Binder Substitutions on a DUF3842 Family Protein

The surface that the binder covers on its target, a DUF3842 family protein from Clostridia, is a mix of greasy and charged ground: leucines and a proline from helices, with charged side chains and exposed loop backbone around them. The binder is a 92-residue minibinder. Every structure and every binding outcome described here is a computed inference, not a laboratory observation.

Target sequence: MLIAVIDGQGGGIGKSLVELLKESLGDKHTIIALGTNPLATSLMLKAGADMGASGENAIVVNAPKADIIVGSIGIIAADAMLGEVTPAMARAVAASSAEKVLIPINRCGITVAGVVDEPLPYYINNAVETIKRIVEQDGL

Starting binder sequence: HRKLSKKQFKEVVEEDVKDFAEKLAKMSPEEREKMYDRYEGFFELAETKKDFEFVVKELKKEHKARGVDVDVDAIAKEFKKEFGGKLTEEDN

Modelled complex:
């Protein structure tokens, strides 16, 4: 499967996701790092992503190709991350046929009903476990 | 895992620090306080002591050029405690 990890700002969430995905899945699946900025992409590549690209066109072109998209819930919200997530980026991610595995961090006024406040590592681990279940289900 | 070349490292830092400083210049003080992750990412990308000092130099240059009143030396001191043990003396 092709797993797209999308992040911006300082790249910390994306870095942690890539690290845990490589640890959990090994080389069985391809991880593409898609940063809204070059710093985020570079950190995800350093964390073990198989390939990476930065910017609006990179996300617009590659989001439709992914089987799974993972990142903060902000990656489907226009103007999230203090404007780093452009409307075109958010549209391309949301409209993709990929399964979206989204971390519900409370930025830009997004509250997900029924989600209990947890430390970020909890959500990162949960996202990786969710992806592991998805890829293992397909491998049946 | 993929290691950046020295050229790639310098290009990423120069481009992204400039963009970051341009955005900071338009932010309120409250918004600037939320940018801890950006500073952390820059210093985390550094692998050598020279890389770390290059990040400090670029941040100071671009902040000064845009009148961004942020104490980069204080920020660098904080991240030197966090990442300094991972830094090598020279480029590998």
């Amino acid at each position: 499967m092709l797993i797209a990890v999308i992040d911006g700002q300082g790249g910390g969430i994306g870095k942690s996701l890539v690290e845990l995905l490589k640890e959990s899945l090994g080389d069985k699946h391809t991880i593409i790092a898609l940063g809204t900025n070059p710093l985020a992409t570079s950190l995800m590549l350093k964390a073990g992503a198989d390939m990476g690209a930065s910017g609006e066109n990179a996300i617009v072109v590659n989001a439709p190709k992914a089987d799974i998209i993972v990142g903060s819930i902000g990656i489907i919200a226009a103007d999230a991350m203090l404007g780093e997530v452009t409307p075109a980026m958010a549209r391309a991610v949301a409209a993709s046929s990929a399964e979206k595995v989204l971390i519900p961090i409370n930025r830009c006024g997004i509250t997900v009903a029924g989600v209990v406040d947890e430390p970020l590592p909890y959500y990162i681990n949960n996202a990786v476990e969710t992806i592991k279940r998805i890829v293992e289900q397909d491998g049946l | 895992h993929r290691k950046l070349s020295k050229k790639q490292f310098k290009e990423v830092v120069e481009e992204d620090v400039k963009d970051f400083a341009e955005k900071l210049a338009k932010m309120s003080p409250e918004e600037r306080e939320k940018m801890y992750d950006r500073y952390e990412g820059f210093f985390e990308l550094a692998e050598t002591k020279k890389d770390f000092e290059f990040v400090v130099k670029e941040l100071k240059k671009e902040h000064k050029a845009r009148g961004v009143d942020v104490d980069v030396d204080a920020i660098a001191k904080e991240f030197k405690k966090e990442f300094g043990g991972k830094l090598t003396e020279e480029d590998n």

In the starting model, the binder's second helix does most of the work. Its Leu45 packs against the target's Leu39, Ser42 and Leu43, its Glu44 pairs with the target's Lys15, and its Asp37 and Arg38 form salt bridges with the target's Arg107 and Glu84. The binder's first helix adds Val12 and Asp16, over the target's Pro38 and Leu39, and its N-terminal loop reaches the target's Ala47 to Asp50.

1. Is D16H+K23R+E47A an upgrade? In the first helix, the binder's Asp16 packs on the target's Leu39 and Lys23 lies loosely near Glu84; in a loop, Glu47 forms a salt bridge with the target's Lys46. No, a downgrade, by prediction. The variant's placement is not modelled confidently, so its new contacts can't be read. One likely factor is E47A, which removes the negative charge facing Lys46, but the three substitutions are not separated.

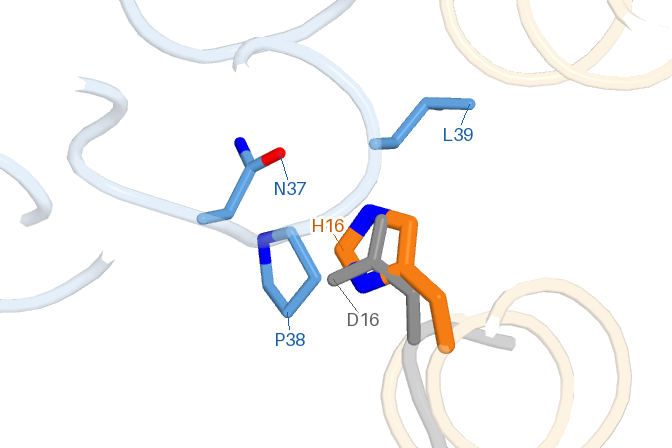
Close-up of D16H, with the old side chain in gray, the new one in orange and the target's Asn37, Pro38 and Leu39 in blue. The close-ups each come from a single predicted structure, whose polar contacts are dashed; the text goes by what most predictions agree on, which may be fewer bonds.

2. Does D16T+E33A+E47D compromise recognition of the target? The binder's Asp16 packs on the target's Leu39, Glu47 pairs with Lys46, and Glu33, in the second helix, has no steady contact. No, predicted recognition improves, and this variant becomes the best design so far. Thr16 now packs on both Pro38 and Leu39, while Asp47 keeps the salt bridge with Lys46. A small, uncharged side chain probably suits the greasy Pro38 and Leu39 better than an acid does, though the gain belongs to the trio.

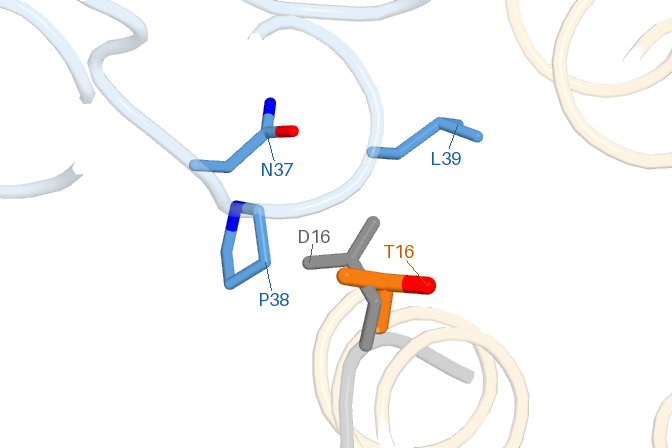
Close-up of D16T beside the target's Asn37, Pro38 and Leu39.

3. Sort E15W+F42K+L45I into one of three bins: stronger binder, weaker binder, or no change. The binder's Glu15 grazes the target's Pro38, Phe42 packs on Leu39, and Leu45 packs on Leu39, Ser42 and Leu43 while its backbone hydrogen-bonds to Lys46. Weaker binder, by a large predicted margin. The model no longer settles on a reliable pose. F42K puts a charge against a leucine, a plausible part of the trouble, but the blame can't be divided.

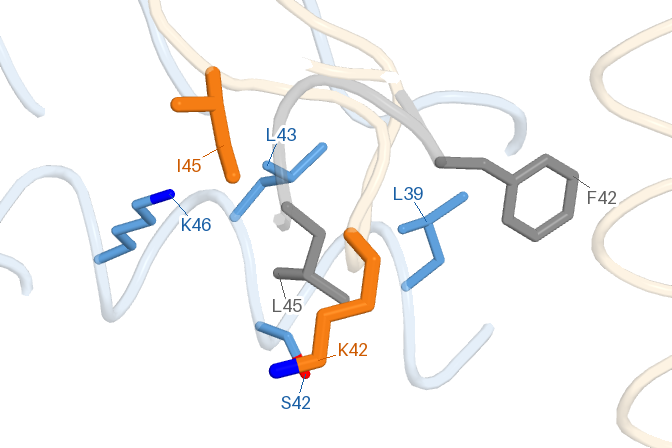
Close-up of F42K and L45I, laid onto the earlier design's pose, with the target's Leu39, Ser42, Leu43 and Lys46.

4. Does the H1Y+D37R+F42M variant bind the target more tightly than the best design so far does? The binder's His1 packs on the target's Gly48 and hydrogen-bonds to its backbone, Asp37 forms a salt bridge with Arg107, and Phe42 packs on Leu39. No, far less tightly, the model predicts. Tyr1 moves to Lys46, Arg37 only brushes Gly10, and Met42 has a weak hold on Leu39. Contacts from the binder's Thr16 to Pro38 and Leu45 to Leu39 also vanish. D37R likely hurts by setting a positive charge near the target's own arginine.

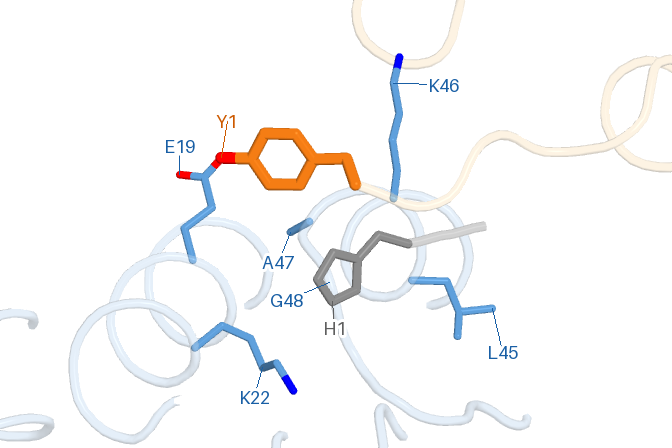
Close-up of H1Y, with the target's Glu19, Lys22, Leu45, Lys46, Ala47 and Gly48.

5. Is T16Y+L45Q+A46I an upgrade? The binder's Thr16 packs on the target's Pro38 and Leu39, Leu45 sits on Leu39, Ser42 and Leu43, and Ala46, in the loop after the second helix, lies lightly against Lys46. No, a steep downgrade in the predictions. No trustworthy pose emerges. L45Q places a polar side chain among leucines, which probably costs greasy contact, but either of the other substitutions could contribute.

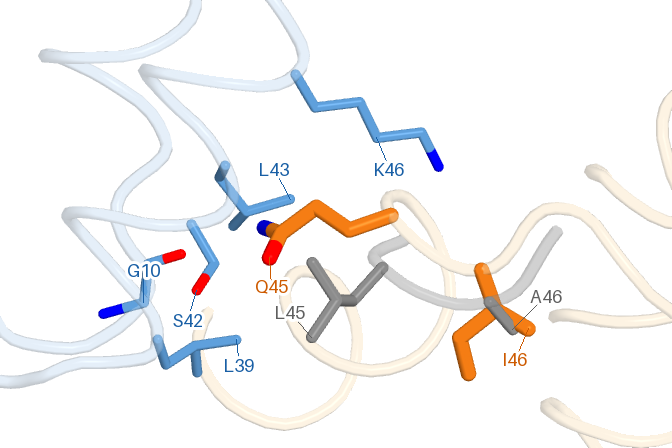
Close-up of L45Q and A46I, laid onto the earlier design's pose, with the target's Gly10, Leu39, Ser42, Leu43 and Lys46.

6. Does T16W+M35L+G41Y compromise recognition of the target? The binder's Thr16 packs on the target's Pro38 and Leu39, Met35 packs on Leu82, and Gly41, in the second helix, lies close to Gly10, Leu39 and Leu43. Yes, predicted recognition is badly compromised. The interface loses its confident placement. Two of the substitutions swap small residues for large aromatic ones, so crowding is a reasonable suspicion, though not one this trio can prove.

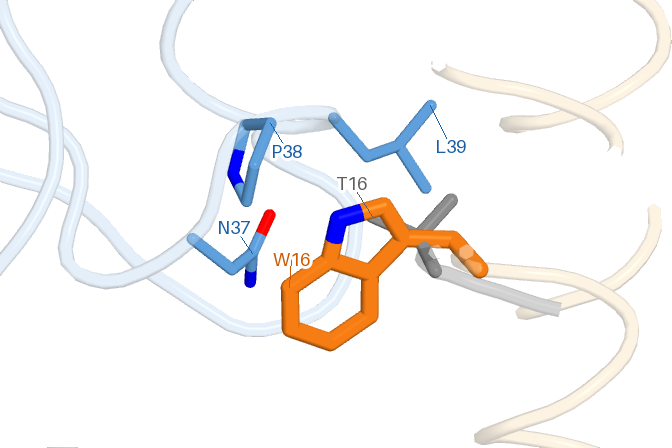
Close-up of T16W beside the target's Asn37, Pro38 and Leu39.

7. Sort L4N+K23F+G41Y into one of three bins: stronger binder, weaker binder, or no change. The binder's Leu4, in the N-terminal loop, lightly meets the target's Ser42; Lys23 now forms a salt bridge with Glu84; and Gly41 lies close to Gly10, Leu39 and Leu43. Weaker binder, and predicted to be much weaker. Again the pose is uncertain. K23F gives up the charge that answers Glu84 and G41Y adds bulk; either could matter.

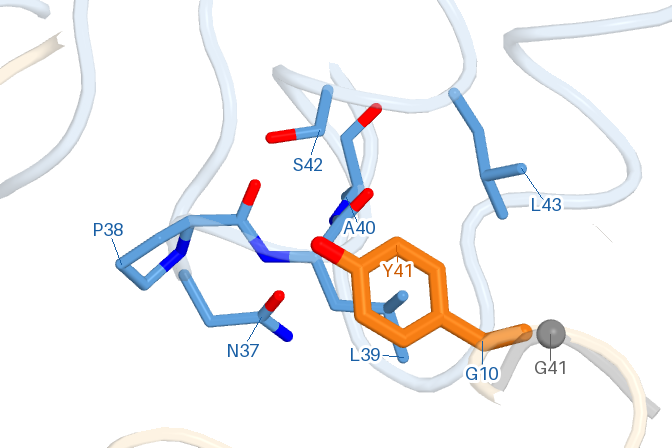
Close-up of G41Y, laid onto the earlier design's pose, with the target's Gly10, Asn37, Pro38, Leu39, Ala40, Ser42 and Leu43.

8. Does the M35L+A46G variant bind the target more tightly than the best design so far does? The binder's Met35 packs on the target's Leu82, and Ala46 makes slight contact with Lys46. No, far less tightly, according to the prediction. The model can't place this variant with confidence. Both changes look mild, since leucine is greasy like methionine and glycine removes only a methyl group. The contacts do not explain so large a drop.

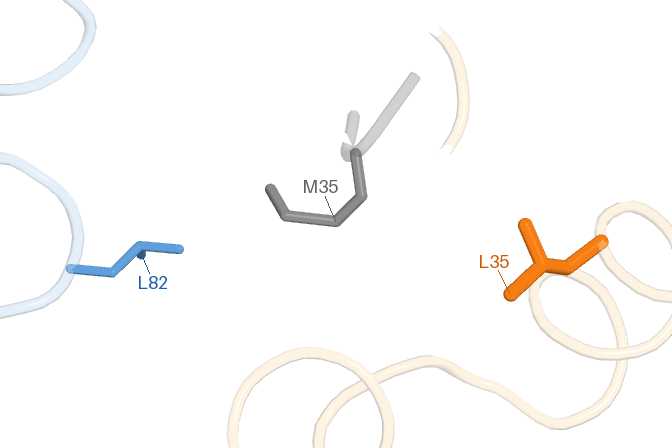
Close-up of M35L, laid onto the earlier design's pose, with the target's Leu82.

9. Is V12I+D37T+R38A an upgrade? The binder's Val12 packs on the target's Pro38, Asp37 pairs with Arg107, and Arg38 packs on Gln9, hydrogen-bonds to its backbone and forms a salt bridge with Glu84. No, a severe downgrade, by prediction. The new contacts can't be read reliably. Losing two charged side chains that each face an opposite charge on the target is the likeliest reason, with V12I's share unknown.

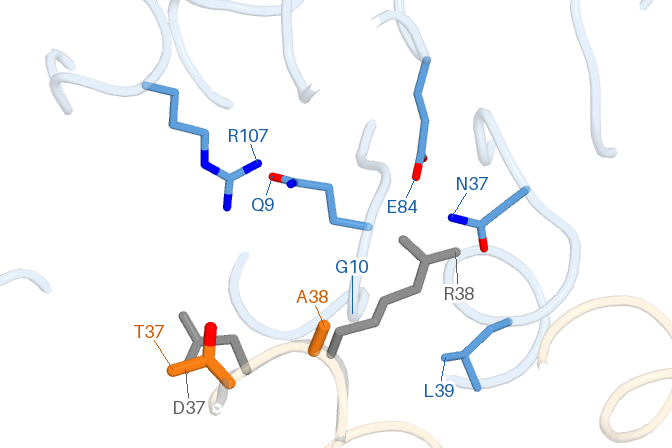
Close-up of D37T and R38A, with the target's Gln9, Gly10, Asn37, Leu39, Glu84 and Arg107.

10. Does H1F+E15I+D47N compromise recognition of the target? The binder's His1 packs on the target's Gly48 and hydrogen-bonds to its backbone, Glu15 skims Pro38, and Asp47 forms a salt bridge with Lys46. Yes, predicted recognition is compromised. Phe1 has only a faint contact with Leu45, Ile15 has no lasting one, and Asn47 keeps a hydrogen bond to Lys46 but not the charge pairing. That lost charge and the lost hydrogen bond at position 1 may both contribute.

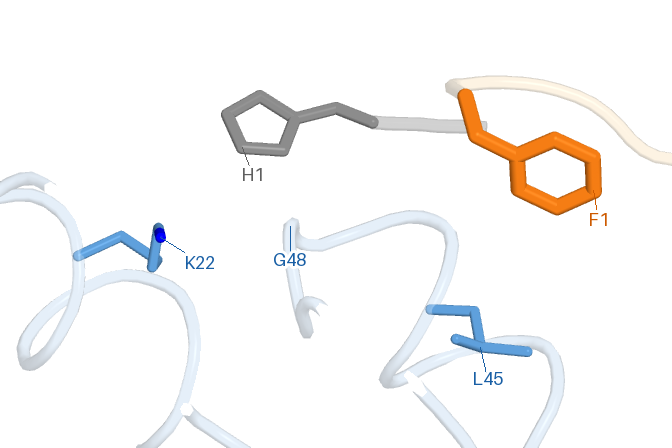
Close-up of H1F, with the target's Lys22, Leu45 and Gly48.

11. Sort L4Q+E44F into one of three bins: stronger binder, weaker binder, or no change. The binder's Leu4 touches the target's Ser42 lightly, while Glu44 packs on Lys15 and Leu43, forms a salt bridge with Lys15, and hydrogen-bonds through its backbone to Lys46. Weaker binder, the model expects. Gln4 behaves much as Leu4 did. Phe44 still packs on Lys15 and keeps the backbone bond, but the salt bridge and the Leu43 contact are gone, and a new contact from the binder's Arg38 to Leu39 doesn't make up for them. The missing negative charge is the probable cause.

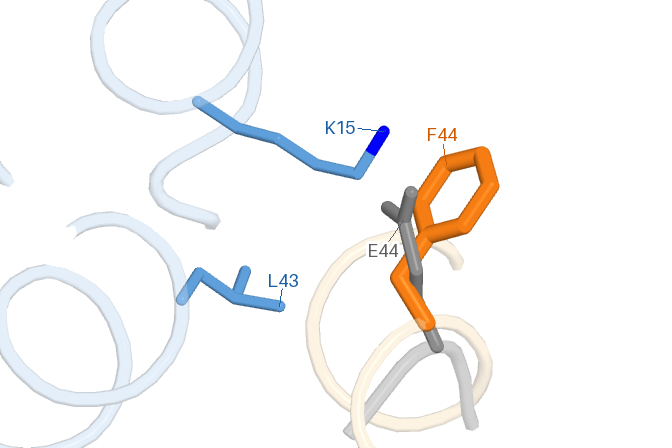
Close-up of E44F beside the target's Lys15 and Leu43.

12. Does the R2M+T16I+F42H variant bind the target more tightly than the best design so far does? The binder's Arg2 has loose contact with the target's Leu45 and Lys46, Thr16 packs on Pro38 and Leu39, and Phe42 packs on Leu39. No, about as tightly, by prediction, so it is not carried forward. Ile16 and His42 keep the packing of the residues they replace. Elsewhere the binder's Asp19, Lys34 and Arg38 gain contacts, while Val12 loses Pro38 and Glu44 loses its packing on Lys15 and Leu43. Gains and losses may roughly cancel.

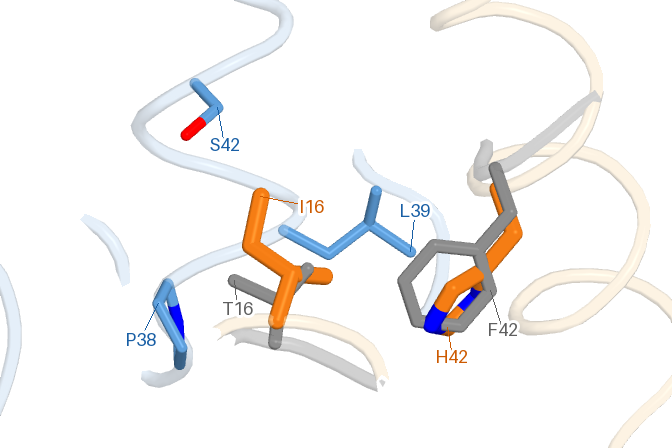
Close-up of T16I and F42H, with the old binder laid onto the new pose and the target's Pro38, Leu39 and Ser42.

13. Is H1F+T16V+G41I an upgrade? The binder's His1 hydrogen-bonds to the target's Gly48 backbone, Thr16 packs on Pro38 and Leu39, and Gly41 lies close to Gly10, Leu39 and Leu43. No, a drastic downgrade in the predictions. No dependable pose results. Since valine is close to threonine in size, the added bulk of G41I is the more natural suspect, but the trio leaves this open.

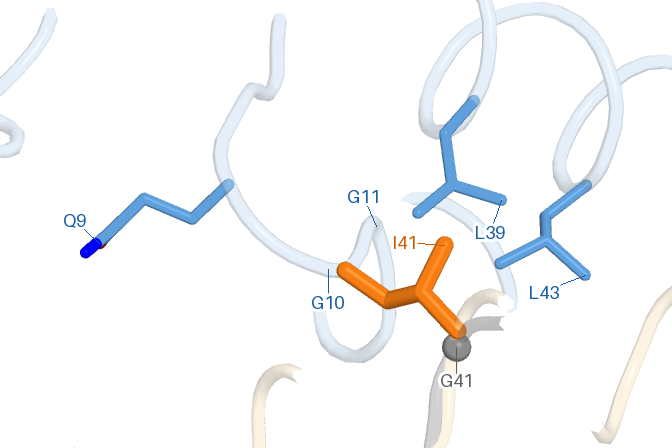
Close-up of G41I, laid onto the earlier design's pose, with the target's Gln9, Gly10, Gly11, Leu39 and Leu43.

14. Does E15K+E44D+A46Y compromise recognition of the target? The binder's Glu15 sits at the edge of the target's Pro38, Glu44 pairs with Lys15 and packs on Leu43, and Ala46 touches Lys46 lightly. Yes, predicted recognition is heavily compromised. The variant has no reliable placement. Asp44 keeps the negative charge but is shorter, so it may reach Lys15 less well; the bulk of Tyr46 is another candidate.

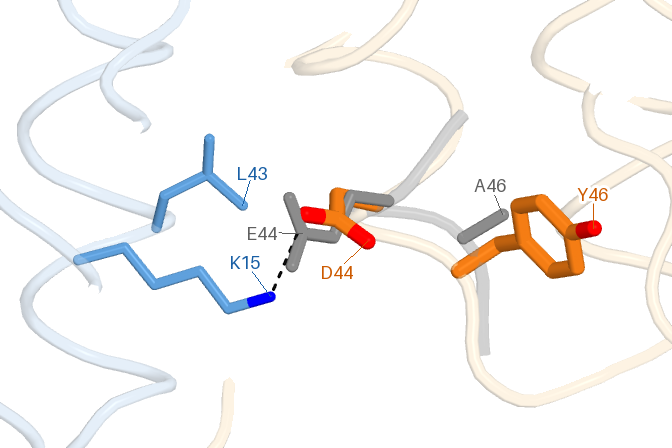
Close-up of E44D and A46Y, with the target's Lys15 and Leu43.

15. Sort E15V+R38K+G41Y into one of three bins: stronger binder, weaker binder, or no change. The binder's Glu15 has a marginal contact with the target's Pro38, Arg38 packs on Gln9 and pairs with Glu84, and Gly41 lies close to Gly10, Leu39 and Leu43. Weaker binder, by a wide predicted margin. The pose is too uncertain to interpret. R38K preserves the positive charge, so the large ring at position 41 seems a likelier problem, though this is not isolated.

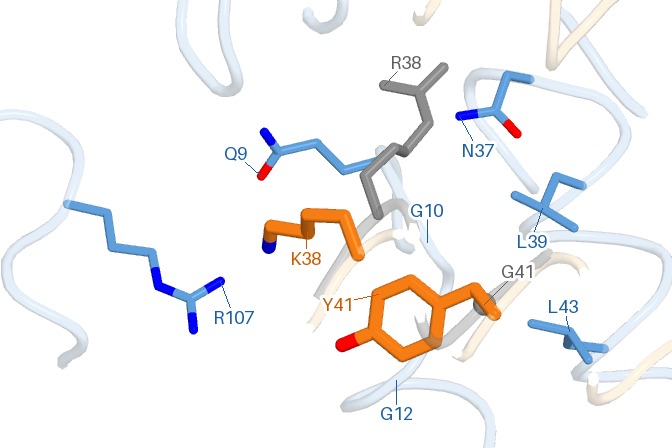
Close-up of R38K and G41Y, with the target's Gln9, Gly10, Gly12, Asn37, Leu39, Leu43 and Arg107.

16. Does the H1P+R38K variant bind the target more tightly than the best design so far does? The binder's His1 packs on the target's Gly48 and hydrogen-bonds to its backbone, while Arg38 packs on Gln9, hydrogen-bonds to its backbone and pairs with Glu84. Yes, more tightly, the model predicts, and it becomes the best design so far. Pro1 only grazes Leu45 and Gly48, and the binder's Thr16 loses Pro38. Lys38 keeps Gln9 and the Glu84 salt bridge and adds packing on Leu39. Retained charge fits the result at position 38, but the contacts alone don't explain the gain.

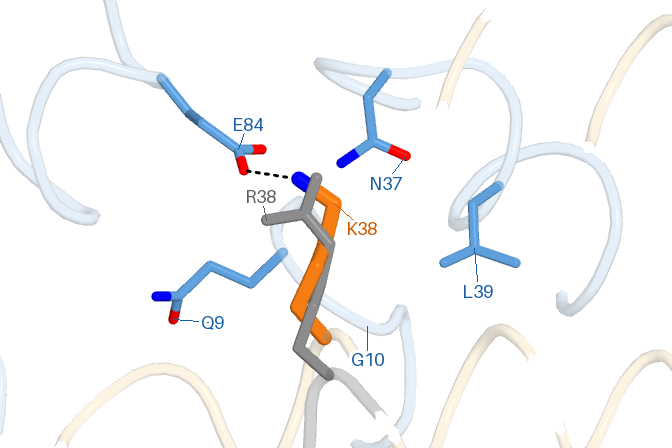
Close-up of R38K, with the target's Gln9, Gly10, Asn37, Leu39 and Glu84.

17. Is F42L+E53D+K80L an upgrade? The binder's Phe42 packs on the target's Leu39; Glu53, in the third helix, and Lys80, in the fourth, have no steady contact with the target. Yes, a predicted upgrade, and it becomes the best design so far. Leu42 touches Leu39 only lightly, and positions 53 and 80 stay out of contact. Elsewhere, the binder's Lys34 packs on Leu82, and Asp37 packs on Gly10 and hydrogen-bonds to its backbone. These new contacts may help, but no single substitution can be credited.

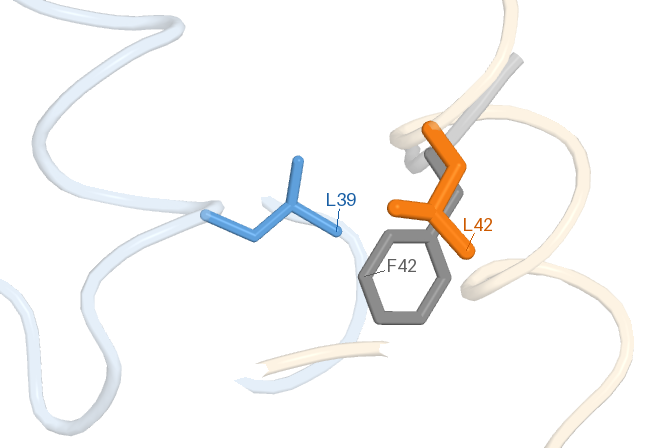
Close-up of F42L beside the target's Leu39.

The best design overall is the last variant, predicted to bind far better than the starting one.

Final binder sequence: PRKLSKKQFKEVVEETVKDFAEKLAKMSPEERAKMYDKYEGLFELADTKKDFDFVVKELKKEHKARGVDVDVDAIAKEFLKEFGGKLTEEDN

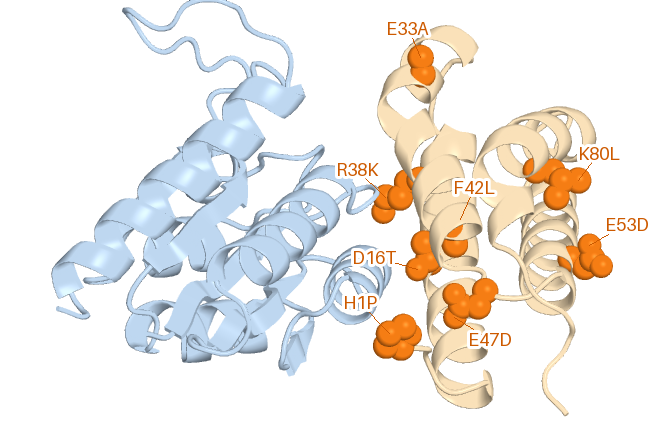
The whole final complex, with the target in pale blue, the binder in pale orange and the side chains that differ from the start as orange spheres.

What does this target want from a binder? The predictions favor a second helix that keeps Leu45 over the target's Leu39, Ser42 and Leu43, and Glu44 against Lys15; every replacement tried at either position comes in a weaker variant. They favor an acid at position 47 to pair with Lys46, and a positive charge at 38 for Glu84, where lysine serves as well as arginine. Asp37 is worth keeping: it faces Arg107 in the early models and the Gly10 backbone in the final one.

Over Pro38 and Leu39, position 16 accepts threonine or isoleucine, while variants with aromatic residues there fare badly. Position 42 tolerates leucine, phenylalanine or histidine, but its lysine and methionine variants do poorly. Met35 packs on Leu82, and both variants with leucine there fall far behind, for reasons the contacts don't show.

The predictions also advise against bulk at Gly41 and against changing Ala46. Those warnings remain provisional, because each of these substitutions was tried only alongside others.